Fitting a helical binder to an acid-rimmed aromatic patch

Some protein surfaces offer a binder two kinds of chemistry at once, and the two pull in different directions. Here the middle of the site is greasy and aromatic, which rewards side chains that bury carbon. Around it runs a ring of acidic residues, which rewards positive charge and hydrogen bonds. A binder has to fill the first without stranding charge there, and satisfy the second without bringing in acids of its own.

The target is gamma-glutamylcyclotransferase from Carnobacteriaceae, a family of bacteria; the sequence used may be one domain of the protein. The binder is a minibinder of 66 residues. Every structure and every outcome described here is a computed prediction, and none of it has been measured in an assay.

Target sequence: MKQYYIAYGSNMHHEWMKDLLKDAVYMGTSFLEQYCLAFRGKDVGYLTLEESKEDKVPVVIWEINTHEHERLLDEYEDYPILYDKVYVSIMFQERLIKGMMYVMKDYPYIKPEQAYYNMVKEAYIAHQFDITYLEKALIKEKNEKNKKESR

Starting binder sequence: GVTEEEIEELRRLARSKDPKARGRFMELHIKISKKIAASDDEEANKKAQAIKLEAKKEFLKTHKYQ

In silico complex, binder last:
């Protein structure tokens, strides 16, 4: 059984993804409307999504096997400890499709480790995505930390 | 080509509990993948690919958030 997987972080990286999910099919790119990126986590930051009415996030769409590929993704994402699964409708090539994505559970804002950030940035460049989406997520981490401290 | 030093570092990062090792493993894994793709040495590529995939299995087992 096949399904669409929406990647917005490390799994947009072609070289990484080929070895993580052998035979996953790259379908193309799109925008996920009404979401924004954030860095959250326990010890270091990883990408997640938050609902944001006036924002969007560039994403990669993969076609994956629901059994073997999804099991490997669950292991990589440490589902259901770190991330949950969310199913959404997304516009892809002028068609509305249903996609699965991982969204981190309620963890604090935290800066990413540099090698992880650079790896995602490389994926952004390779897909010709606007890197300011990533930069905004770093700025958001700092701003949310400042709000918490000033309360 | 892929060096013995890169292979040893990949294995070390795969087993490391350092929170920063996850990103460093992925970065090196990608570097090795690019070197394999750029090389026509089939014997060396086969060995490097096998080691890389073994290290990925260890990485997935080690890098949990529990």
């Amino acid at each position: 059984m096949k399904q669409y997987y929406i990647a917005y972080g490390s799994n947009m990286h072609h070289e990484w993804m080929k070895d993580l999910l052998k035979d996953a099919v790259y379908m193309g790119t799109s925008f996920l409307e009404q979401y924004c990126l954030a860095f959250r986590g326990k010890d270091v930051g990883y990408l997640t999504l938050e609902e944001s009415k006036e924002d969007k996030v560039p994403v990669v769409i993969w076609e994956i096997n629901t059994h073997e590929h999804e099991r490997l993704l669950d292991e990589y994402e440490d589902y259901p400890i770190l991330y949950d699964k969310v199913y959404v409708s997304i516009m892809f090539q002028e068609r509305l499709i249903k996609g699965m994505m991982y969204v981190m559970k309620d963890y604090p804002y935290i800066k990413p480790e540099q090698a992880y950030y650079n790896m995602v940035k490389e994926a952004y460049i390779a897909h010709q995505f606007d890197i300011t989406y990533l930069e905004k997520a770093l700025i958001k981490e700092k701003n949310e930390k400042n709000k918490k401290e000033s309360r | 080509g892929v060096t013995e030093e890169e292979i040893e570092e990949l294995r070390r990062l795969a087993r490391s509990k350092d929170p920063k090792a996850r990103g460093r493993f992925m970065e090196l894994h990608i570097k090795i993948s690019k070197k394999i793709a750029a090389s026509d040495d089939e014997e060396a590529n086969k060995k490097a690919q096998a080691i890389k995939l073994e290290a990925k299995k260890e990485f997935l087992k080690t890098h949990k958030y529990q």

On the target, Trp16, Tyr76 and Met119 form the greasy centre. Glu15, Asp19, Asp43, Asp78, Glu113 and Glu122 supply the negative charge around it. The starting binder meets this surface mainly with its second and third helices. Phe25, Met26, Ile30 and Phe59 of the binder lie against the target's Trp16, while the binder's Arg24 and Lys52 form salt bridges with the target's Glu113 and Asp19. Each variant below carries one swap made on the best design so far, called the reference, and a swap is kept only if the variant is ranked above it.

The first variant is S33E. Ser33 sits on the binder's second helix, where it hydrogen-bonds to the target's Asp19. With glutamate there, the modelled interface deteriorates badly, so the starting design stays as the reference. Glu33 now lies against the target's Glu15 and close to Asp19, and the binder's Met26 and Phe59 both lose their contact with the target's Tyr76. The likely reason is charge: a small neutral partner has become an acid facing two acids.

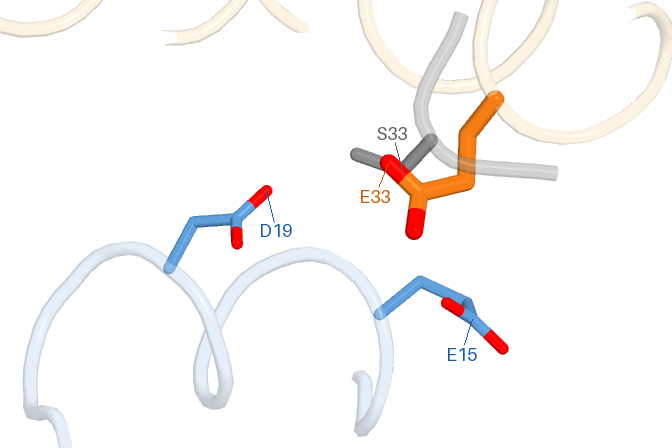
S33E, with the old side chain in gray, the new one in orange and the target's Glu15 and Asp19 in blue. Throughout, dashed lines are the polar contacts of just the one model drawn; the text follows the consensus of the predictions, so the two can differ.

Next comes E27Y, also on the second helix. In the reference, the binder's Glu27 touches only the target's Ala115. The tyrosine variant is predicted to bind more tightly, and it becomes the new reference. Tyr27 reaches Ala115, Asn118, Met119 and Glu122 on the target, and hydrogen-bonds to Glu122. A plausible reading is that a large aromatic side chain with a hydroxyl covers more of this mixed surface than an acid that sits near another acid.

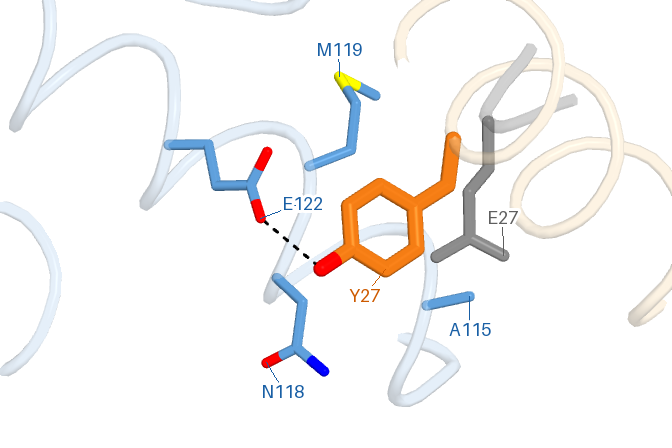
E27Y, shown with the target's Ala115, Asn118, Met119 and Glu122.

K31Q changes a lysine of the second helix that has no steady contact with the target. This variant is predicted to bind about as well as the reference, and the swap is not kept. Gln31 does gain a hydrogen bond to the target's Glu122, but the binder's Tyr27 loses its packing against that same residue. The new contact may simply offset the lost one.

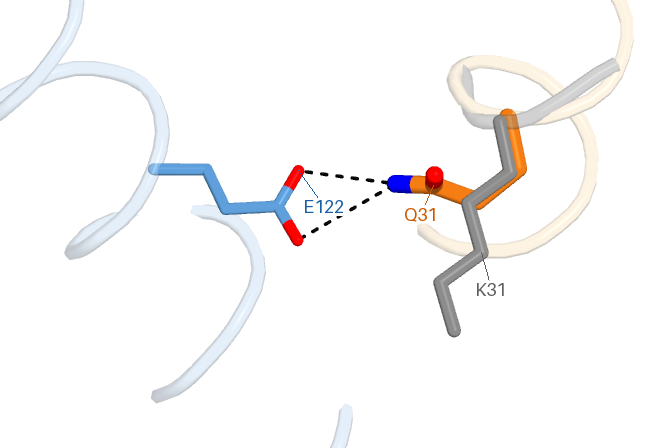
K31Q, shown with the target's Glu122.

K56L moves to the third helix. Lys56 of the binder lies against the target's Trp16, Asp19 and Leu20, and its side chain hydrogen-bonds to the backbone of Trp16. Despite giving up that bond, the leucine variant shows an improved modelled interface and becomes the reference. Leu56 keeps its contact with Trp16 and Asp19, and the binder's Arg22, Met26 and Phe59 all now touch the target's Tyr76. One likely factor is that a neutral side chain can sit against the tryptophan without the cost of partly burying a charge.

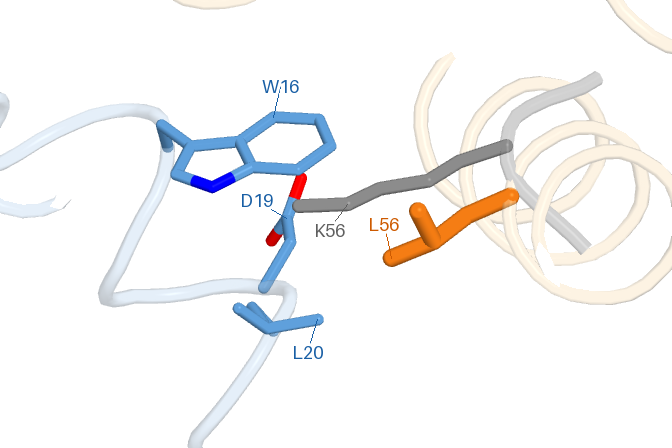
K56L, shown with the target's Trp16, Asp19 and Leu20.

H29Y swaps one aromatic ring for a larger one. In the reference, His29 of the binder lies against the target's Trp16 and Asp19 and hydrogen-bonds to Asp19. The prediction for the tyrosine variant is essentially level with the reference, which stands. Tyr29 repeats every one of those contacts, which probably explains the tie. The binder's Tyr65, near the chain end, also picks up contacts with the target's Tyr46, Asp78 and Leu82, with no visible benefit.

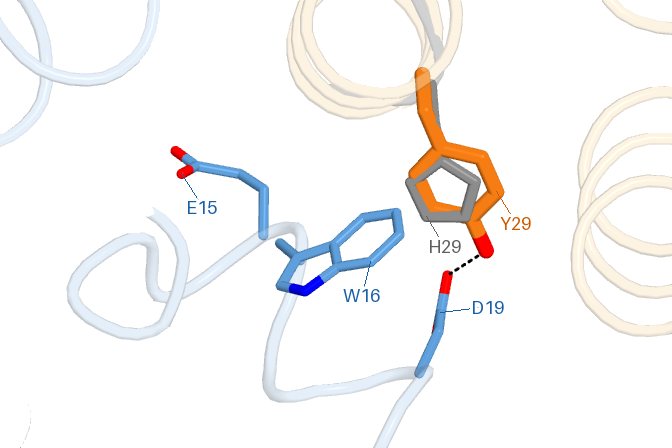
H29Y, shown with the target's Glu15, Trp16 and Asp19.

Q49D puts an acid on the third helix, in place of a glutamine that hydrogen-bonds to the target's Asp19. The modelled interface neither improves nor deteriorates to any real extent, and Gln49 stays. The hydrogen bond is gone, and Asp49 leaves two like charges close together. That ought to cost something, as it seems to at position 33, and the contacts don't explain why it is tolerated here.

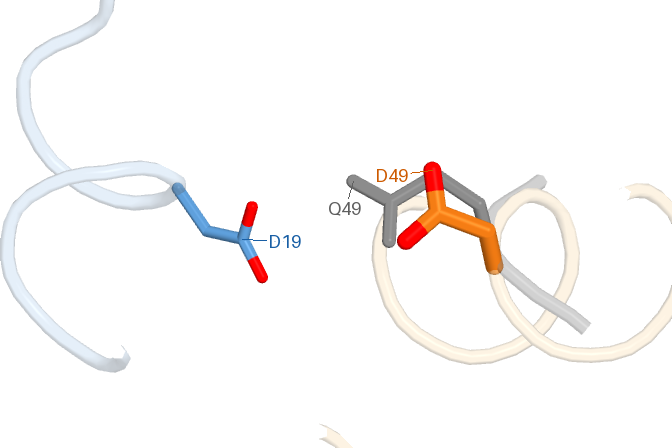
Q49D, shown with the target's Asp19.

L53K replaces another residue of the third helix, a leucine that rests against the target's Asp19. The lysine variant is ranked about equal to the reference, so Leu53 is retained. Lys53 has opposite charge to Asp19, yet it makes no steady contact with the target, and the binder's His29 and Gln49 lose their hydrogen bonds to Asp19. A favourable charge on paper seems to count for little when the side chain doesn't settle against its partner.

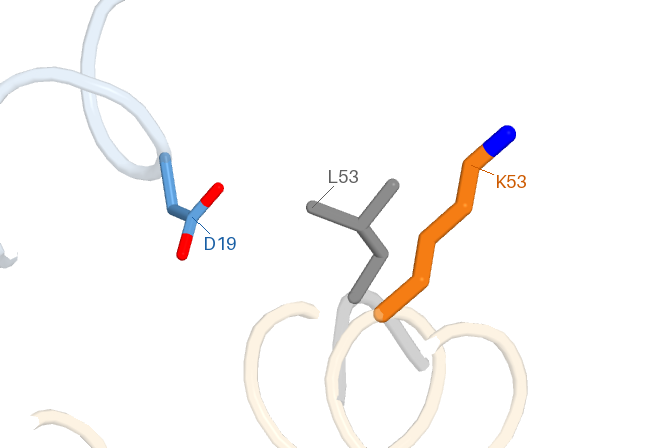
L53K, shown with the target's Asp19.

Y27E returns position 27 to its original glutamate, this time with Leu56 in place. The binder's Tyr27 is touching the target's Ala115, Asn118, Met119 and Glu122, with a hydrogen bond to Glu122. Removing all but the Ala115 contact leaves the predicted binding about the same, and the reference keeps its tyrosine. Lys64 and Tyr65 of the binder do gain contacts with the target's Asp78, which might compensate in part. The advantage of tyrosine over glutamate is therefore less certain in this background than it was beside Lys56.

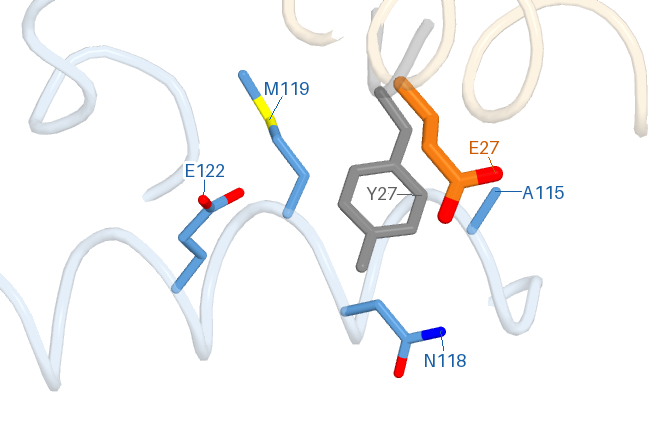
Y27E, shown with the target's Ala115, Asn118, Met119 and Glu122.

P19F lies in the loop just before the second helix, where the binder's Pro19 touches the target's Asp43. The phenylalanine variant is predicted to do no better and no worse than the reference, which is unchanged. Phe19 keeps the contact with Asp43 and adds one with Val44. The extra aromatic surface may have too little greasy target around it to matter.

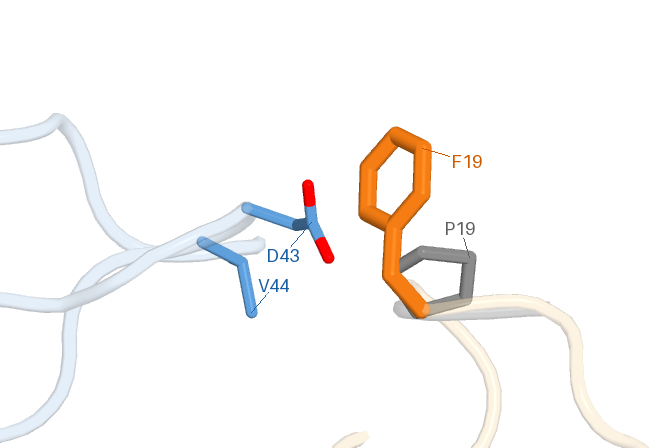
P19F, shown with the target's Asp43 and Val44.

R22K keeps the positive charge but changes its shape. Arg22, on the binder's second helix, packs against the target's Tyr46 and Tyr76, and its side chain hydrogen-bonds to the backbone of Tyr76. The lysine variant comes out roughly even with the reference, and Arg22 remains. Lys22 touches only Tyr46. Both the hydrogen bond and the contact with Tyr76 are lost, so neither appears to be carrying much of the predicted affinity.

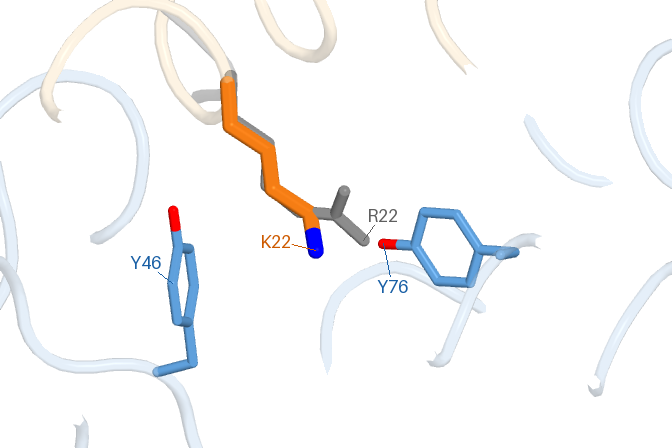
R22K, shown with the target's Tyr46 and Tyr76.

M26E goes to the heart of the second helix, where the binder's Met26 packs against the target's Trp16, Tyr76 and Met119. With glutamate in its place, the variant is predicted to bind far more weakly, and Met26 stays. The contact list alone would not suggest this: Glu26 touches the same three residues and even adds a hydrogen bond to Tyr76. The probable cost is that of placing a negative charge in a largely greasy setting.

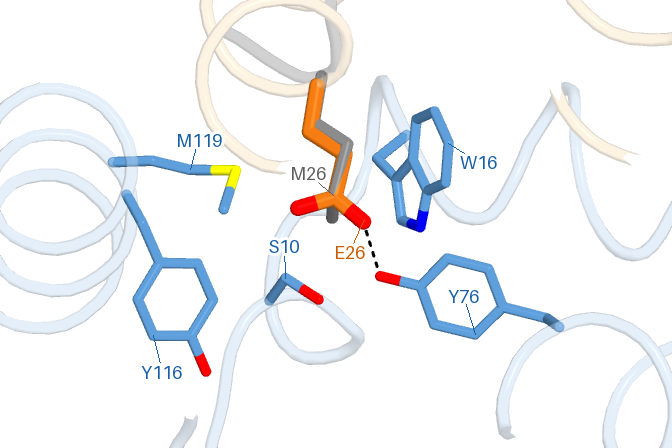
M26E, shown with the target's Ser10, Trp16, Tyr76, Tyr116 and Met119.

K20R is a swap between two positively charged residues at the start of the second helix. The binder's Lys20 lies against the target's Glu113. The arginine variant performs much like the reference in the prediction, and the lysine is kept. Arg20 makes the same contact with Glu113, while the binder's Tyr65 gains contacts with the target's Asp78 and Leu82. Since the charge is conserved, a similar result is unsurprising.

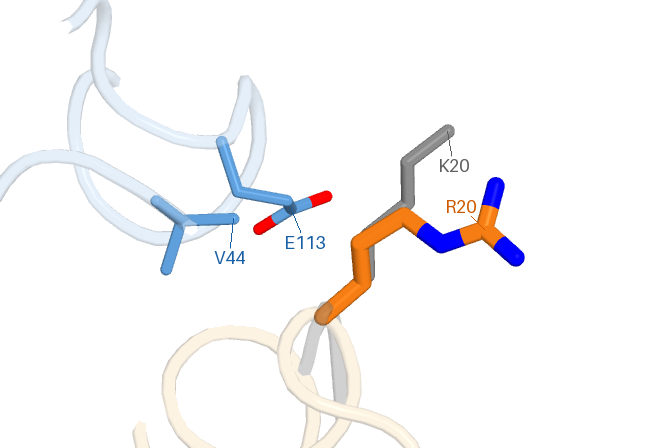
K20R, shown with the target's Val44 and Glu113.

M26Y returns to the central methionine, which touches the target's Trp16, Tyr76 and Met119, and tries an aromatic side chain. This variant is predicted to bind more weakly, though the loss is smaller than with glutamate, and the reference holds. Tyr26 makes more contacts than methionine did, adding Ser10 and Tyr116 on the target and a hydrogen bond to Tyr76. The contacts don't account for the loss; the greater bulk of tyrosine in a crowded spot is one possibility.

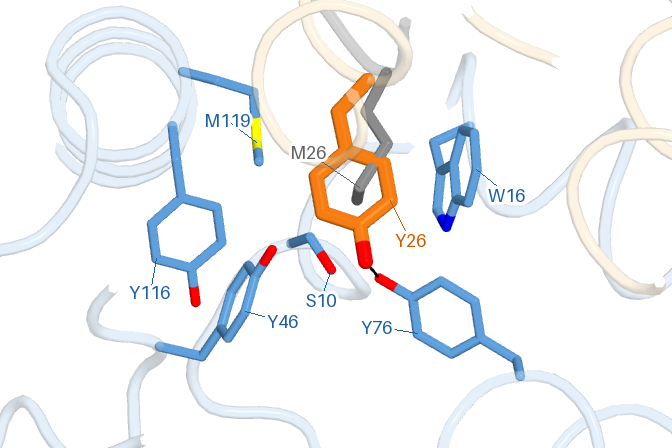
M26Y, shown with the target's Ser10, Trp16, Tyr46, Tyr76, Tyr116 and Met119.

R22S strips position 22 down to a small polar side chain, giving up the arginine's contacts with the target's Tyr46 and Tyr76 and its hydrogen bond to the Tyr76 backbone. Even so, the variant is predicted to bind about equally well, and Arg22 is carried on. Ser22 hydrogen-bonds to Tyr46. Elsewhere on the binder, Phe59 loses its contact with Tyr76 and Leu60 its contact with the target's Glu75, while Met26 gains Tyr116. The long, charged side chain seems to be optional here.

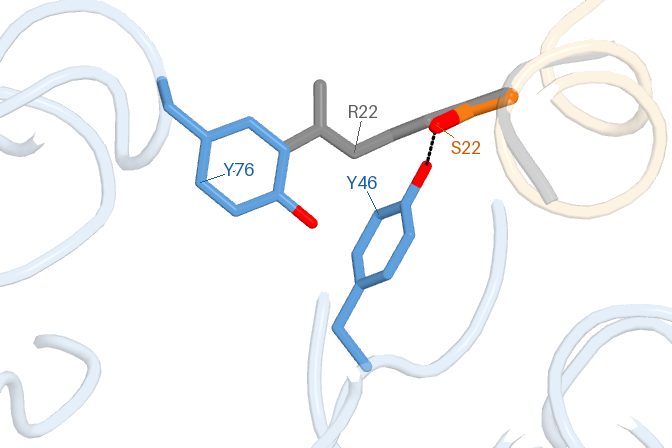
R22S, shown with the target's Tyr46 and Tyr76.

P19G removes the side chain from the loop position that touches the target's Asp43. The modelled interface holds at the level of the reference, with no gain to justify a change. Gly19 makes only marginal contact with the target's Val44 and Tyr46. With a large aromatic and no side chain at all giving the same result, this position probably contributes little.

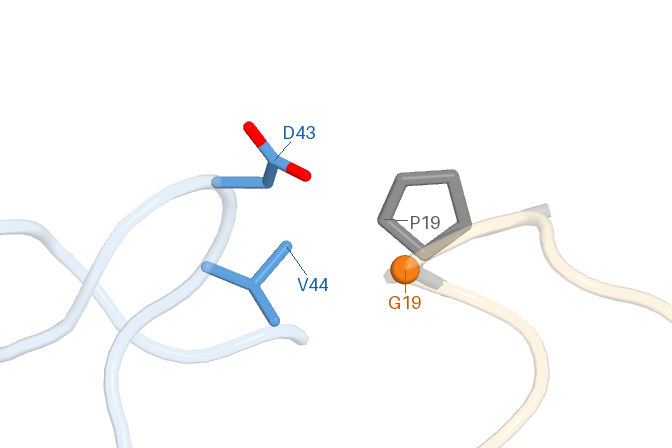
P19G, shown with the target's Asp43 and Val44.

M26H tries a third replacement for the methionine that sits against the target's Trp16, Tyr76 and Met119. The histidine variant is predicted to match the reference, more or less, and Met26 is retained. His26 keeps all three contacts, adds Ser10, and hydrogen-bonds to Trp16 and Tyr76. Histidine is smaller than tyrosine and, unlike glutamate, carries no negative charge, which may be why it is accommodated.

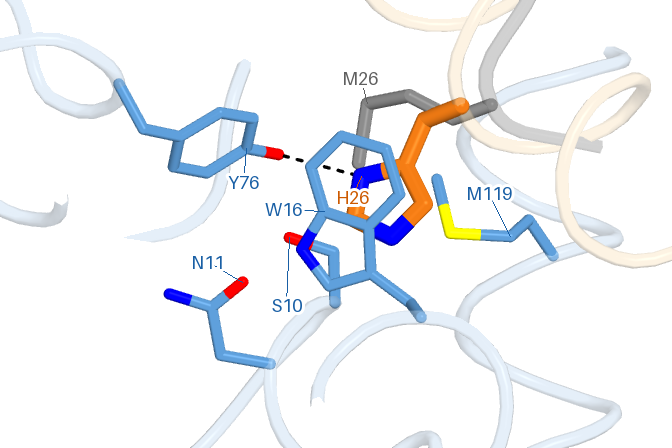
M26H, shown with the target's Ser10, Asn11, Trp16, Tyr76 and Met119.

L56Q tests whether the third helix needs a greasy residue where the binder's Leu56 meets the target's Trp16 and Asp19. The glutamine variant is predicted to bind about as strongly as the reference, and leucine stays. Gln56 touches Trp16, Asp19 and Leu20, and the binder's Tyr65 gains a hydrogen bond to the target's Tyr46. Leucine and glutamine are both uncharged, so being neutral may matter more at this position than being greasy.

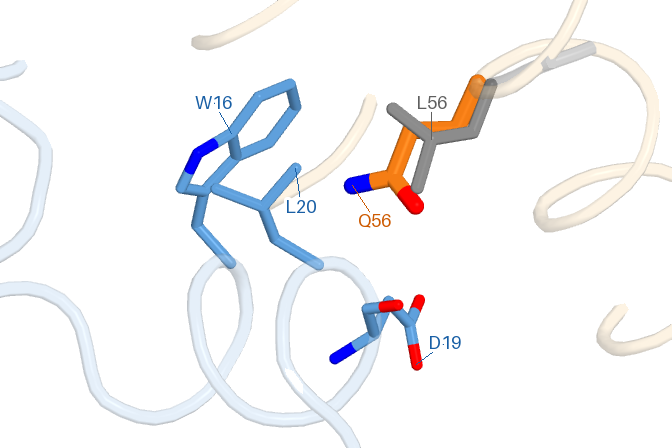
L56Q, shown with the target's Trp16, Asp19 and Leu20.

Q66R alters the final residue of the binder, a glutamine that makes only marginal contact with the target's Tyr46, Asp78 and Leu82. The prediction barely shifts, and the swap is not adopted. The one new contact is a hydrogen bond from the backbone of Arg66 to the target's Lys42, so the arginine side chain itself adds nothing visible.

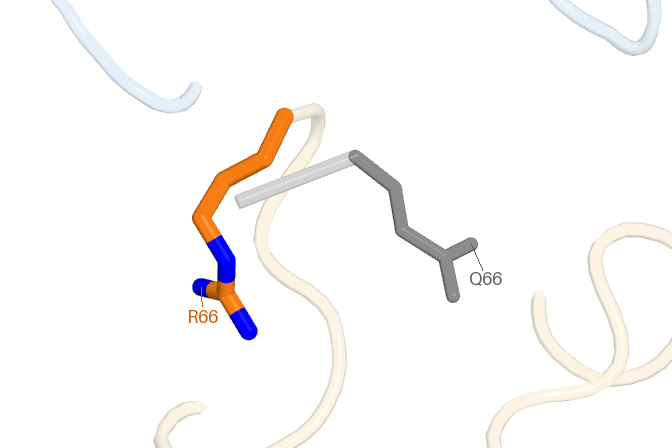
Q66R, with the old binder laid onto the new pose; no target residue is close enough to be drawn.

R22V puts a greasy, branched side chain where Arg22 packs against the target's Tyr46 and Tyr76 and hydrogen-bonds to the Tyr76 backbone. It too is predicted to be on a par with the reference, which remains in place. Val22 touches only Tyr46, and the binder's Phe59 and Leu60 lose contacts with the target's Tyr76 and Glu75, while Pro19 gains Val44. Charged, polar and greasy side chains all give similar predictions at this position.

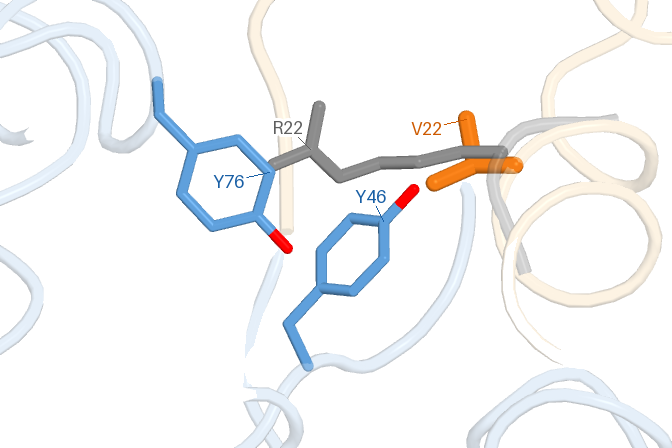
R22V, shown with the target's Tyr46 and Tyr76.

The best design overall is thus the starting binder with two swaps, E27Y and K56L. It is ranked far above the start, and its predicted interface is a confident one.

Final binder sequence: GVTEEEIEELRRLARSKDPKARGRFMYLHIKISKKIAASDDEEANKKAQAIKLEALKEFLKTHKYQ

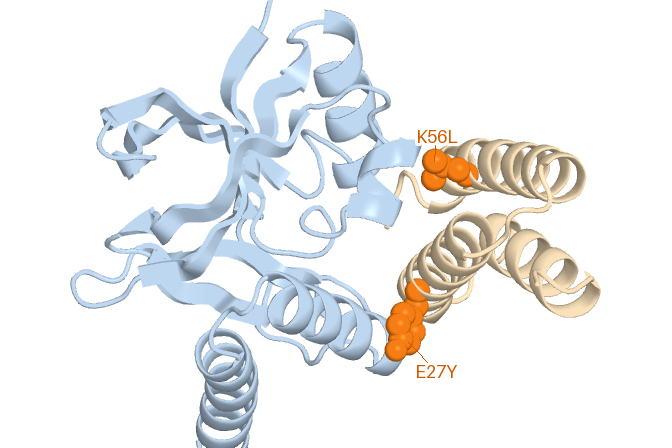
The whole final complex, with the target in pale blue, the binder in pale orange and the side chains that differ from the start as orange spheres.

What does this target want from a binder? The predictions favor a greasy second helix set against the target's Trp16, Tyr76 and Met119. Position 26 is the most sensitive one tested there. Methionine suits it and histidine is predicted to do as well, but tyrosine is worse and glutamate much worse, so avoid an acid and be wary of bulk. The binder's Phe25, Ile30 and Phe59 share this centre and look important from their contacts, though no variant tests them.

At position 56, against Trp16 and Asp19, the predictions favor a neutral side chain: leucine improves on lysine, and glutamine matches leucine. At position 27, tyrosine covers the patch around Ala115, Asn118, Met119 and Glu122. It is a reasonable choice, but its benefit is clear only beside Lys56, and glutamate does equally well once Leu56 is present.

The acidic rim calls for more care. Position 33, near Glu15 and Asp19, is best kept small and neutral, since glutamate there is strongly disfavored. The same logic doesn't extend to every neighbor of Asp19, because aspartate at position 49 is tolerated. The salt bridges from the binder's Arg24 to Glu113 and Lys52 to Asp19 suit the charge of the target and are sensible to keep, although they too are untested.

Positions 19, 20, 22, 29, 31, 53 and 66 accept every swap tried with little predicted change, which makes them the natural places to adjust other properties of the binder. They also carry a general caution: an added contact or hydrogen bond is often not matched by tighter predicted binding. What a side chain brings into the greasy centre, above all negative charge, appears to matter more than how many neighbors it touches.